# Substitutions in a nanobody directed at a metagenomic tail protein

The starting design is a 126-residue nanobody (VHH) modelled against a tail protein from metagenomes, whose sequence here may represent a single domain.

Target: MANRMLRWYIEGQIGRPKTEVAGTHTLDVDYIPVRVAMTARIASKGDDSTIVDITADNVSIFSDRPALDSQNVKVWTTIPGNVIRKDSVMRLDIVQVANLTYCRDLTIELELSEA

Starting design: EVQLVESGGGLVQPGGSLRLSCAASGRTSDIFLEAWFRQAPGQEREFVAGIFVKKGKTLYADSVRGRFTNSRDNSKNTLYLQMNSLRAEDTAVYYCAAIDEDSRHVTLKPESFQYWGQGTLVTVSS

Backbone model:
Amino acid sequence: MANRMLRWYIEGQIGRPKTEVAGTHTLDVDYIPVRVAMTARIASKGDDSTIVDITADNVSIFSDRPALDSQNVKVWTTIPGNVIRKDSVMRLDIVQVANLTYCRDLTIELELSEA
Amino acid sequence: EVQLVESGGGLVQPGGSLRLSCAASGRTSDIFLEAWFRQAPGQEREFVAGIFVKKGKTLYADSVRGRFTNSRDNSKNTLYLQMNSLRAEDTAVYYCAAIDEDSRHVTLKPESFQYWGQGTLVTVSS
């Protein structure tokens, strides 16, 4: 069975930390997160990365939160195993923004495997 | 309410094979996830392999992927771990563990597991 993809898209400038951006996803079965990627249409500038978190019922799914730096290279990062139970509400948060210019039109993709 | 009993441990040479069994009894219909953990002296228990009982999906720690195979005979409520290409670093007490269906916060860490067997020793030595 093919893995499921969840996507969050934040239109515009990613200019401040904020919880619960771009809506939520509710899961229909149990899942195991596989990998995550970030990309933006317009890269940030500066030394600080744009950092996000994804939570399942307010608990982060990451040991190390994914980051997108000024190079804006899409990289798929594997996620150590947790099980995300059916009916969990998946939320995207902006934890950190860049320090010179902000990225714009950010897409987050989360690959899930059915448990 | 659930009882887990491991068997099949022993002494084996590097490169050898061994098959562990974990027999489950009691309220086995409530089991969501069964797993093998192992503990070497002076170390914490670490996840080795798991299986979601209902759908049969298996999970493996990176250190054993490709060498160990986890499987379950649902008619016997018995979990198996086929260990091939054994190495000295596989020496440990191997534990069977289970998480029931009512658990909401499930990780592959020992803290998430409610039922534990008493362990079976595997020694890999020349």

Both chains are numbered sequentially, without an antibody numbering scheme. Every structure, and every gain, loss or lack of change, is estimated by computation rather than measured.

The nanobody's CDR3 lies along the target segment from G81 to K86. Binder V106 pairs backbones with target V83, while binder E101 and R104 form salt bridges with target R85 and D57, respectively. In CDR1, F32 rests against target D30, V83 and R85. In CDR2, F52, K57 and L59 gather around target I32, with K57 also reaching the target's C-terminus. Substitutions always refer to the binder.

## 1. S103V/L108F

With S103V/L108F, predicted binding is improved. In CDR3, V103 keeps the backbone hydrogen bond that serine makes to target R85. L108 touches target G81, whereas the larger F108 also reaches V83. This added nonpolar contact may explain the gain, though the substitutions are not tested separately. Both are carried forward.

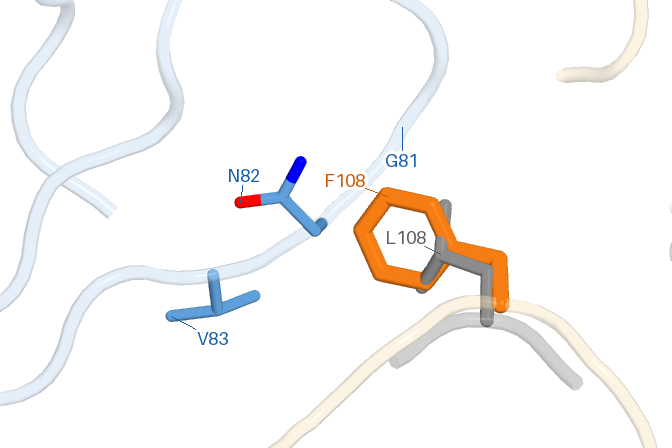
L108F beside target G81, N82 and V83, with the old side chain gray, the new one orange and target residues blue. Here and below, any dashes link polar atoms that lie close in one sampled model; the text counts only contacts that most of the models share.

## 2. F52W/R104Q

The F52W/R104Q mutant is a far poorer predicted binder than the best design so far, and cannot be placed reliably on the target. Before substitution, F52 sits among target I32, V83 and A115, where tryptophan may be too bulky. R104 pairs with target D57 and hydrogen-bonds to S88 and the K86 backbone; glutamine lacks its charge and reach.

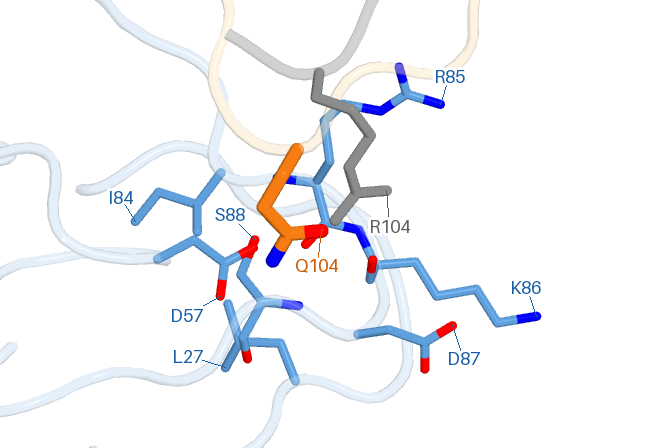
R104Q near target D57, R85, K86 and S88, superimposed on the earlier design's pose.

## 3. F32M/R104S

F32M/R104S sharply reduces predicted binding and leaves the pose uncertain. Methionine replaces the flat ring lying against target D30, V83 and R85 with a flexible chain. Serine is probably too short to reach arginine's polar partners on the target. Either loss could be responsible.

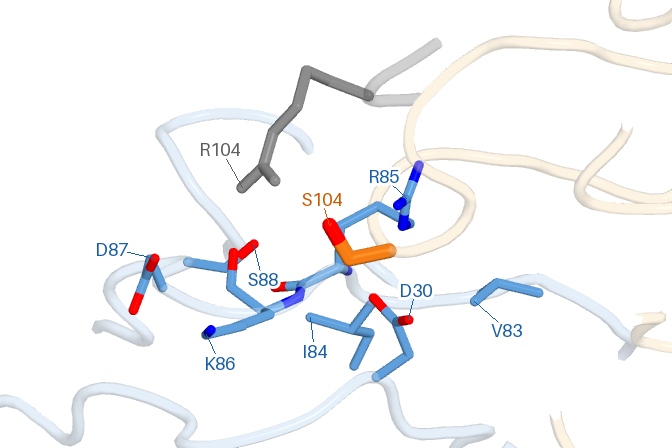
R104S near target R85, K86 and S88, superimposed on the earlier design's pose.

## 4. L59F/F108V

Predicted binding is greatly reduced by L59F/F108V, and no dependable complex emerges. Both positions remain hydrophobic, but a ring may fit poorly where L59 meets target I32, and valine may fall short of target G81 and V83, which F108 covers.

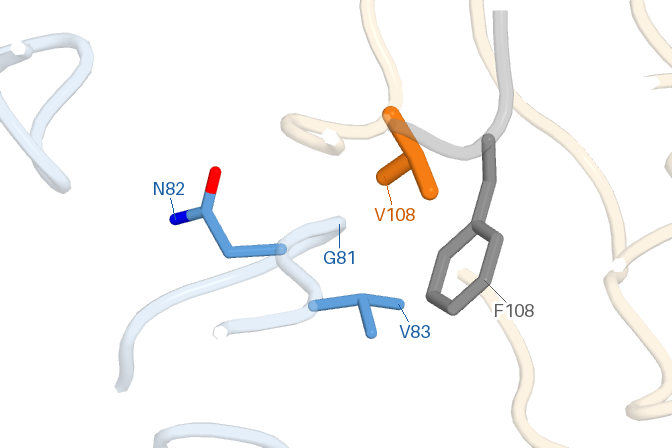
F108V beside target G81, N82 and V83.

## 5. F52W/K57R

Combining F52W/K57R gives a much poorer predicted binder, again without a settled pose. K57 lies against target I32 and A115 and hydrogen-bonds to S113 and the E114 backbone. Arginine preserves that long, positively charged character, so suspicion falls on the recurring tryptophan.

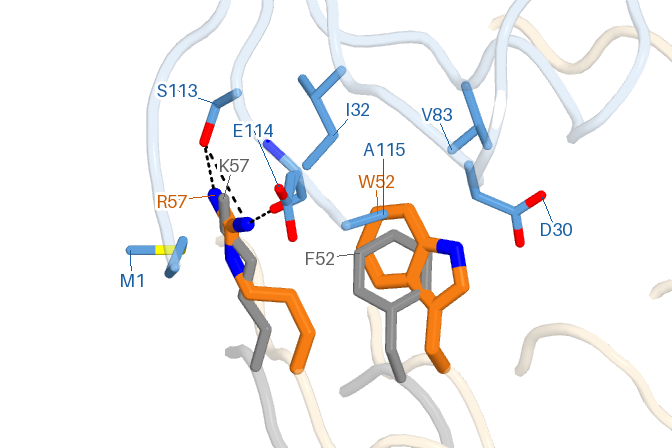
K57R and F52W near target I32, V83, S113, E114 and A115.

## 6. F32L/F52L/R104I

For F32L/F52L/R104I, predicted binding is heavily reduced, and the binder's placement is unresolved. The leucines remove both rings flanking target V83, while isoleucine cannot make the side-chain hydrogen bonds or salt bridge of R104. Their individual costs cannot be separated.

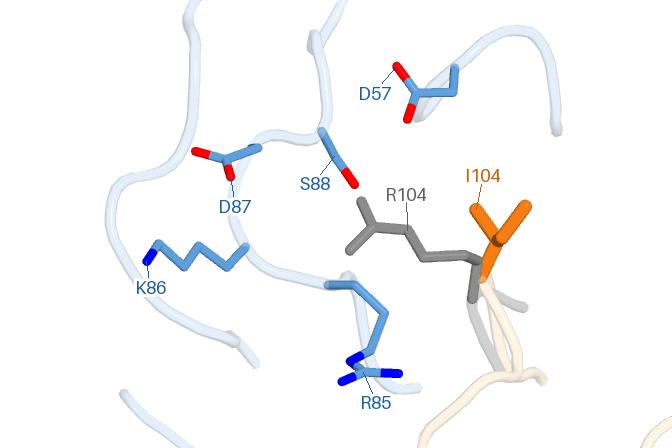
R104I near target D57, R85, K86 and S88.

## 7. F52W/K55M/K57S

The CDR2 mutant F52W/K55M/K57S is a far poorer predicted binder and has no reliable pose. K55 only grazes target V29, E114 and A115, but replacing both lysines removes positive charge beside the acidic C-terminus. Serine also shortens the reach toward target S113, and tryptophan may again crowd the interface.

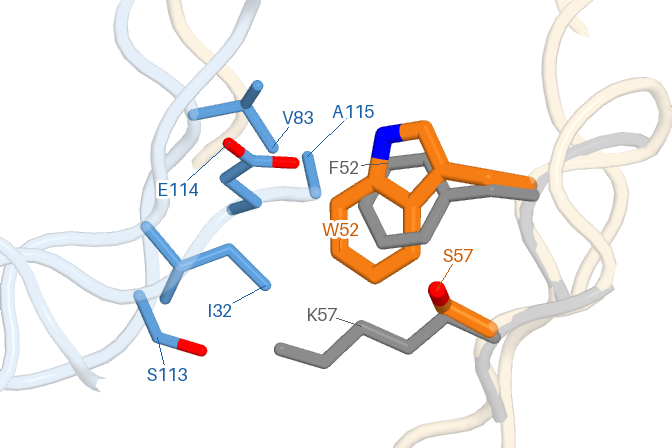
F52W and K57S near target I32, V83 and S113 to A115, superimposed on the earlier design's pose.

## 8. F52I/K57R

F52I/K57R leaves predicted binding essentially unchanged. R57 reproduces the lysine's contacts, while I52 makes no consistent contact with the target, so the packing of F52 appears dispensable here. Mutant 5 differs only in having tryptophan at 52, which points to that residue as its liability. Neither substitution is adopted at this step.

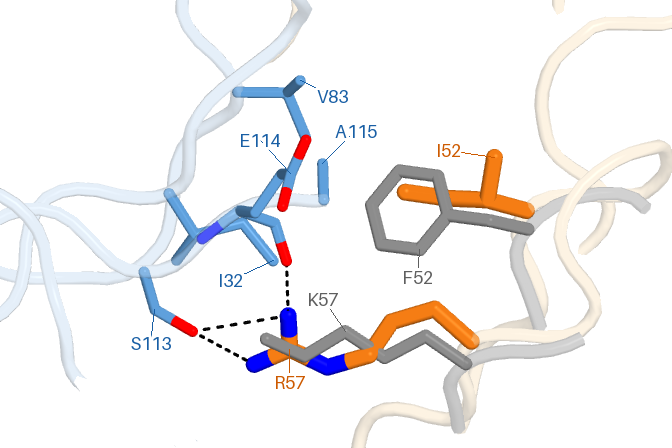
K57R and F52I near target I32, V83, S113, E114 and A115.

## 9. K55R/K57R/D100G

K55R/K57R/D100G yields a better predicted binder. Where K55 is peripheral, R55 lies against target E114 and A115, forming a salt bridge with the former and a hydrogen bond to the backbone of the latter. R57 preserves the existing contacts. In CDR3, D100 has no stable partner, and G100 just brushes target R85. Arginine's longer reach at 55 is a plausible source of the gain, but is not isolated. All three substitutions enter the best design so far.

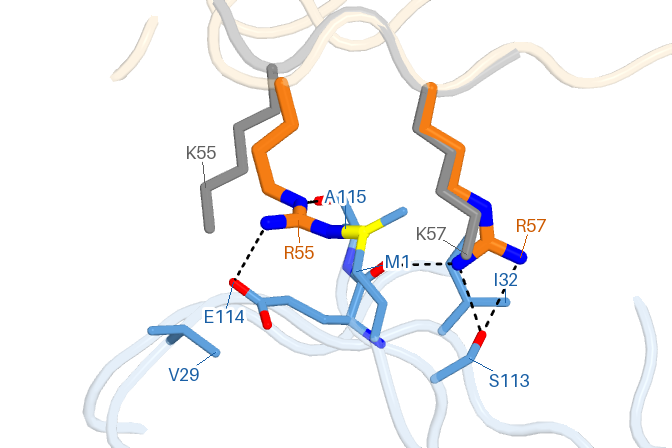
K57R and K55R near target V29, I32, S113, E114 and A115.

## 10. F52M/G100Q/V106D

Predicted binding is severely reduced with F52M/G100Q/V106D, and the pose becomes uncertain. V106 pairs backbones with target V83 and packs against V83 and R85; aspartate would put a charge on this partly nonpolar surface. Methionine's flexibility at 52 and glutamine's bulk at 100 may also contribute.

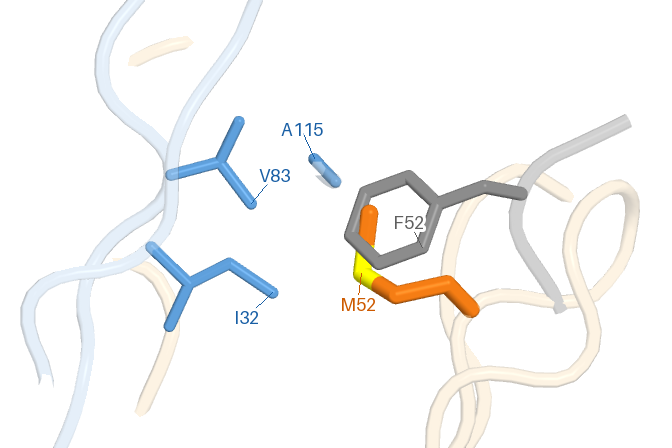
F52M beside target I32, V83 and A115.

## 11. F32Y/E101F/V106W

The F32Y/E101F/V106W mutant is a much poorer predicted binder. Y32 gains a hydrogen bond to target D30 but loses contact with V83. F101 gives up both the salt bridge and the backbone hydrogen bond to target R85. W106 still touches target V83, but without the backbone pairing. The CDR3 losses probably outweigh the new bond.

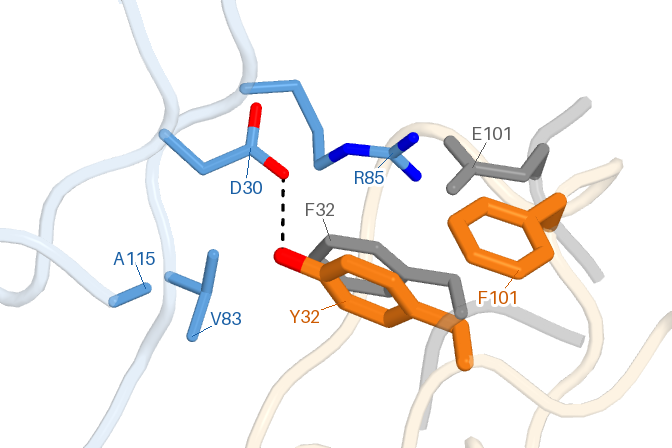
F32Y and E101F near target D30, V83 and R85.

## 12. R57W/V103M/V106E

R57W/V103M/V106E greatly reduces predicted binding, with no trustworthy placement. Tryptophan is unlikely to reproduce the hydrogen bonds from R57 to target S113 and E114, and glutamate again brings charge against target V83. V103 binds target R85 through its backbone, so the effect of methionine is unclear.

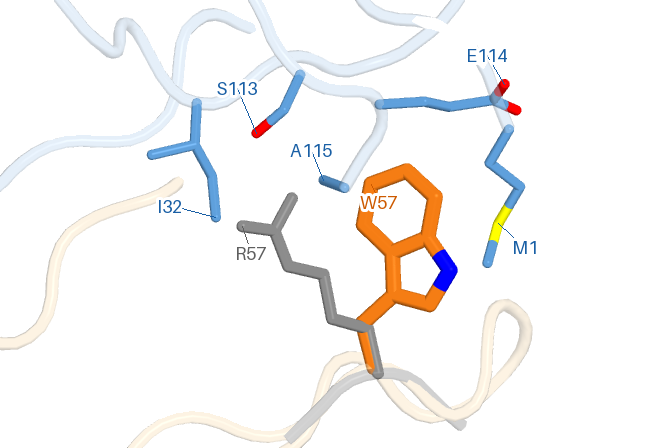
R57W near target I32, S113, E114 and A115, superimposed on the earlier design's pose.

## 13. F32Y/L59F/R104G

With F32Y/L59F/R104G, the nanobody is a far poorer predicted binder. Y32 bonds to target D30 but leaves V83, and both F59 and R57 lose hold of target I32. G104 retains only a glancing contact with target R85, forfeiting arginine's polar network, and the E101 backbone bond to R85 disappears too. A new contact between binder H105 and target V59 evidently does not compensate.

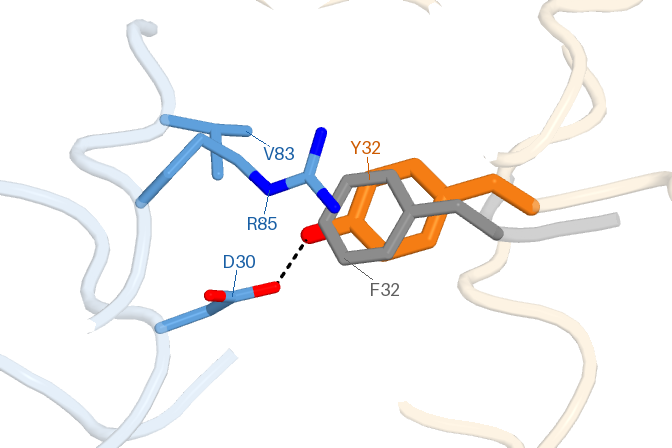
F32Y beside target D30, V83 and R85.

## 14. F32Y/R57L

Predicted binding is reduced by F32Y/R57L, though less severely. Y32 keeps the phenylalanine's packing and adds the bond to target D30, while binder T107 gains contact with target N82. L57, however, touches only target A115, losing I32 and the hydrogen bonds to S113 and E114. Leucine is therefore the likelier cause.

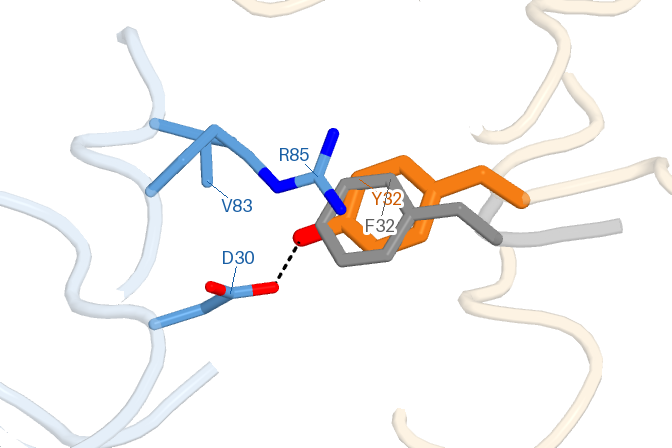
F32Y near target D30, V83 and R85.

## 15. F32Y/F52I/T107H

F32Y/F52I/T107H improves predicted binding, and all three substitutions are kept. Y32 hydrogen-bonds to target D30 and rests on V83 and R85, while I52 only skims V83 and A115. T107 scarcely reaches target G81 and N82, but H107 packs against I61 and N82 and hydrogen-bonds to the S60 backbone.

Nearby, binder H105 gains target V59 and I61. Binder R104 pairs backbones with target R85, losing both its salt bridge to D57 and the close approach of its positive charge to that of R85. Binder R57 leaves target I32. The broader CDR3 surface may explain the improvement, although no substitution is isolated.

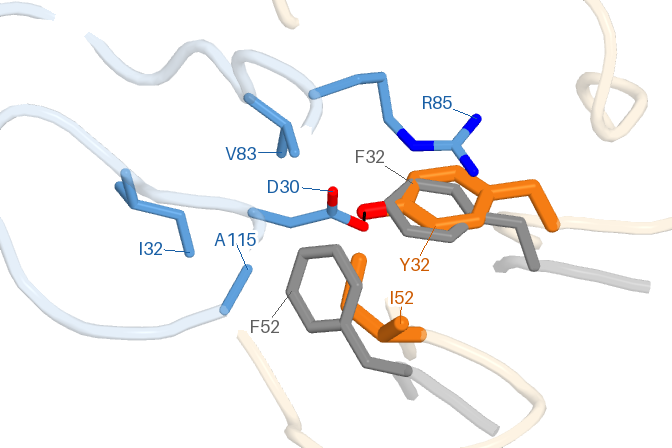
F32Y and F52I near target D30, I32, V83, R85 and A115.

## What the target favors

Mutant 15 is the best design overall, a far better predicted binder than the start, with a confidently modelled interface. It carries F32Y/F52I/K55R/K57R/D100G/S103V/T107H/L108F.

Final design: EVQLVESGGGLVQPGGSLRLSCAASGRTSDIYLEAWFRQAPGQEREFVAGIIVKRGRTLYADSVRGRFTNSRDNSKNTLYLQMNSLRAEDTAVYYCAAIGEDVRHVHFKPESFQYWGQGTLVTVSS

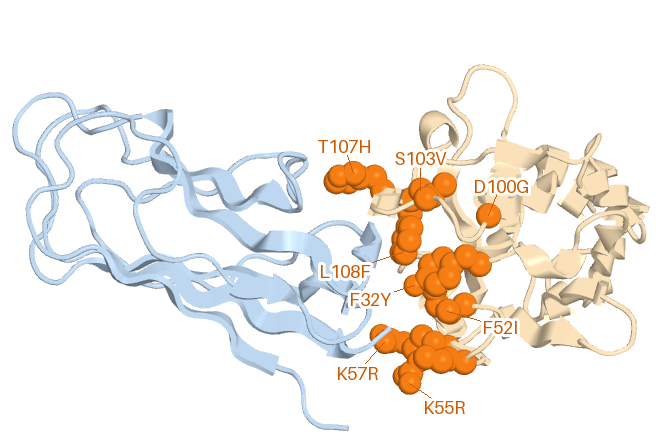
The final complex, with the target pale blue, the binder pale orange and side chains that differ from the start as orange spheres.

The predictions favor a CDR3 that pairs backbones with target G81, V83 and R85. Its preferred side chains are an acid at 101 for target R85, arginine at 104 for K86 and S88, a compact hydrophobe at 106 and a ring at 108 over G81 and V83. Histidines at 105 and 107 extend the interface toward target V59 to I61.

Elsewhere, the models favor an aromatic residue at binder position 32, where tyrosine can bond to target D30, leucine at 59 against target I32, and long basic side chains at 55 and 57 for the target's C-terminus.

They argue against tryptophan at 52, where the smaller isoleucine is tolerated. Replacing R104, removing the charge at 57 or 101, placing phenylalanine at 59, or putting an acid or tryptophan at 106 also accompanies poorer predicted binding, though always alongside other substitutions.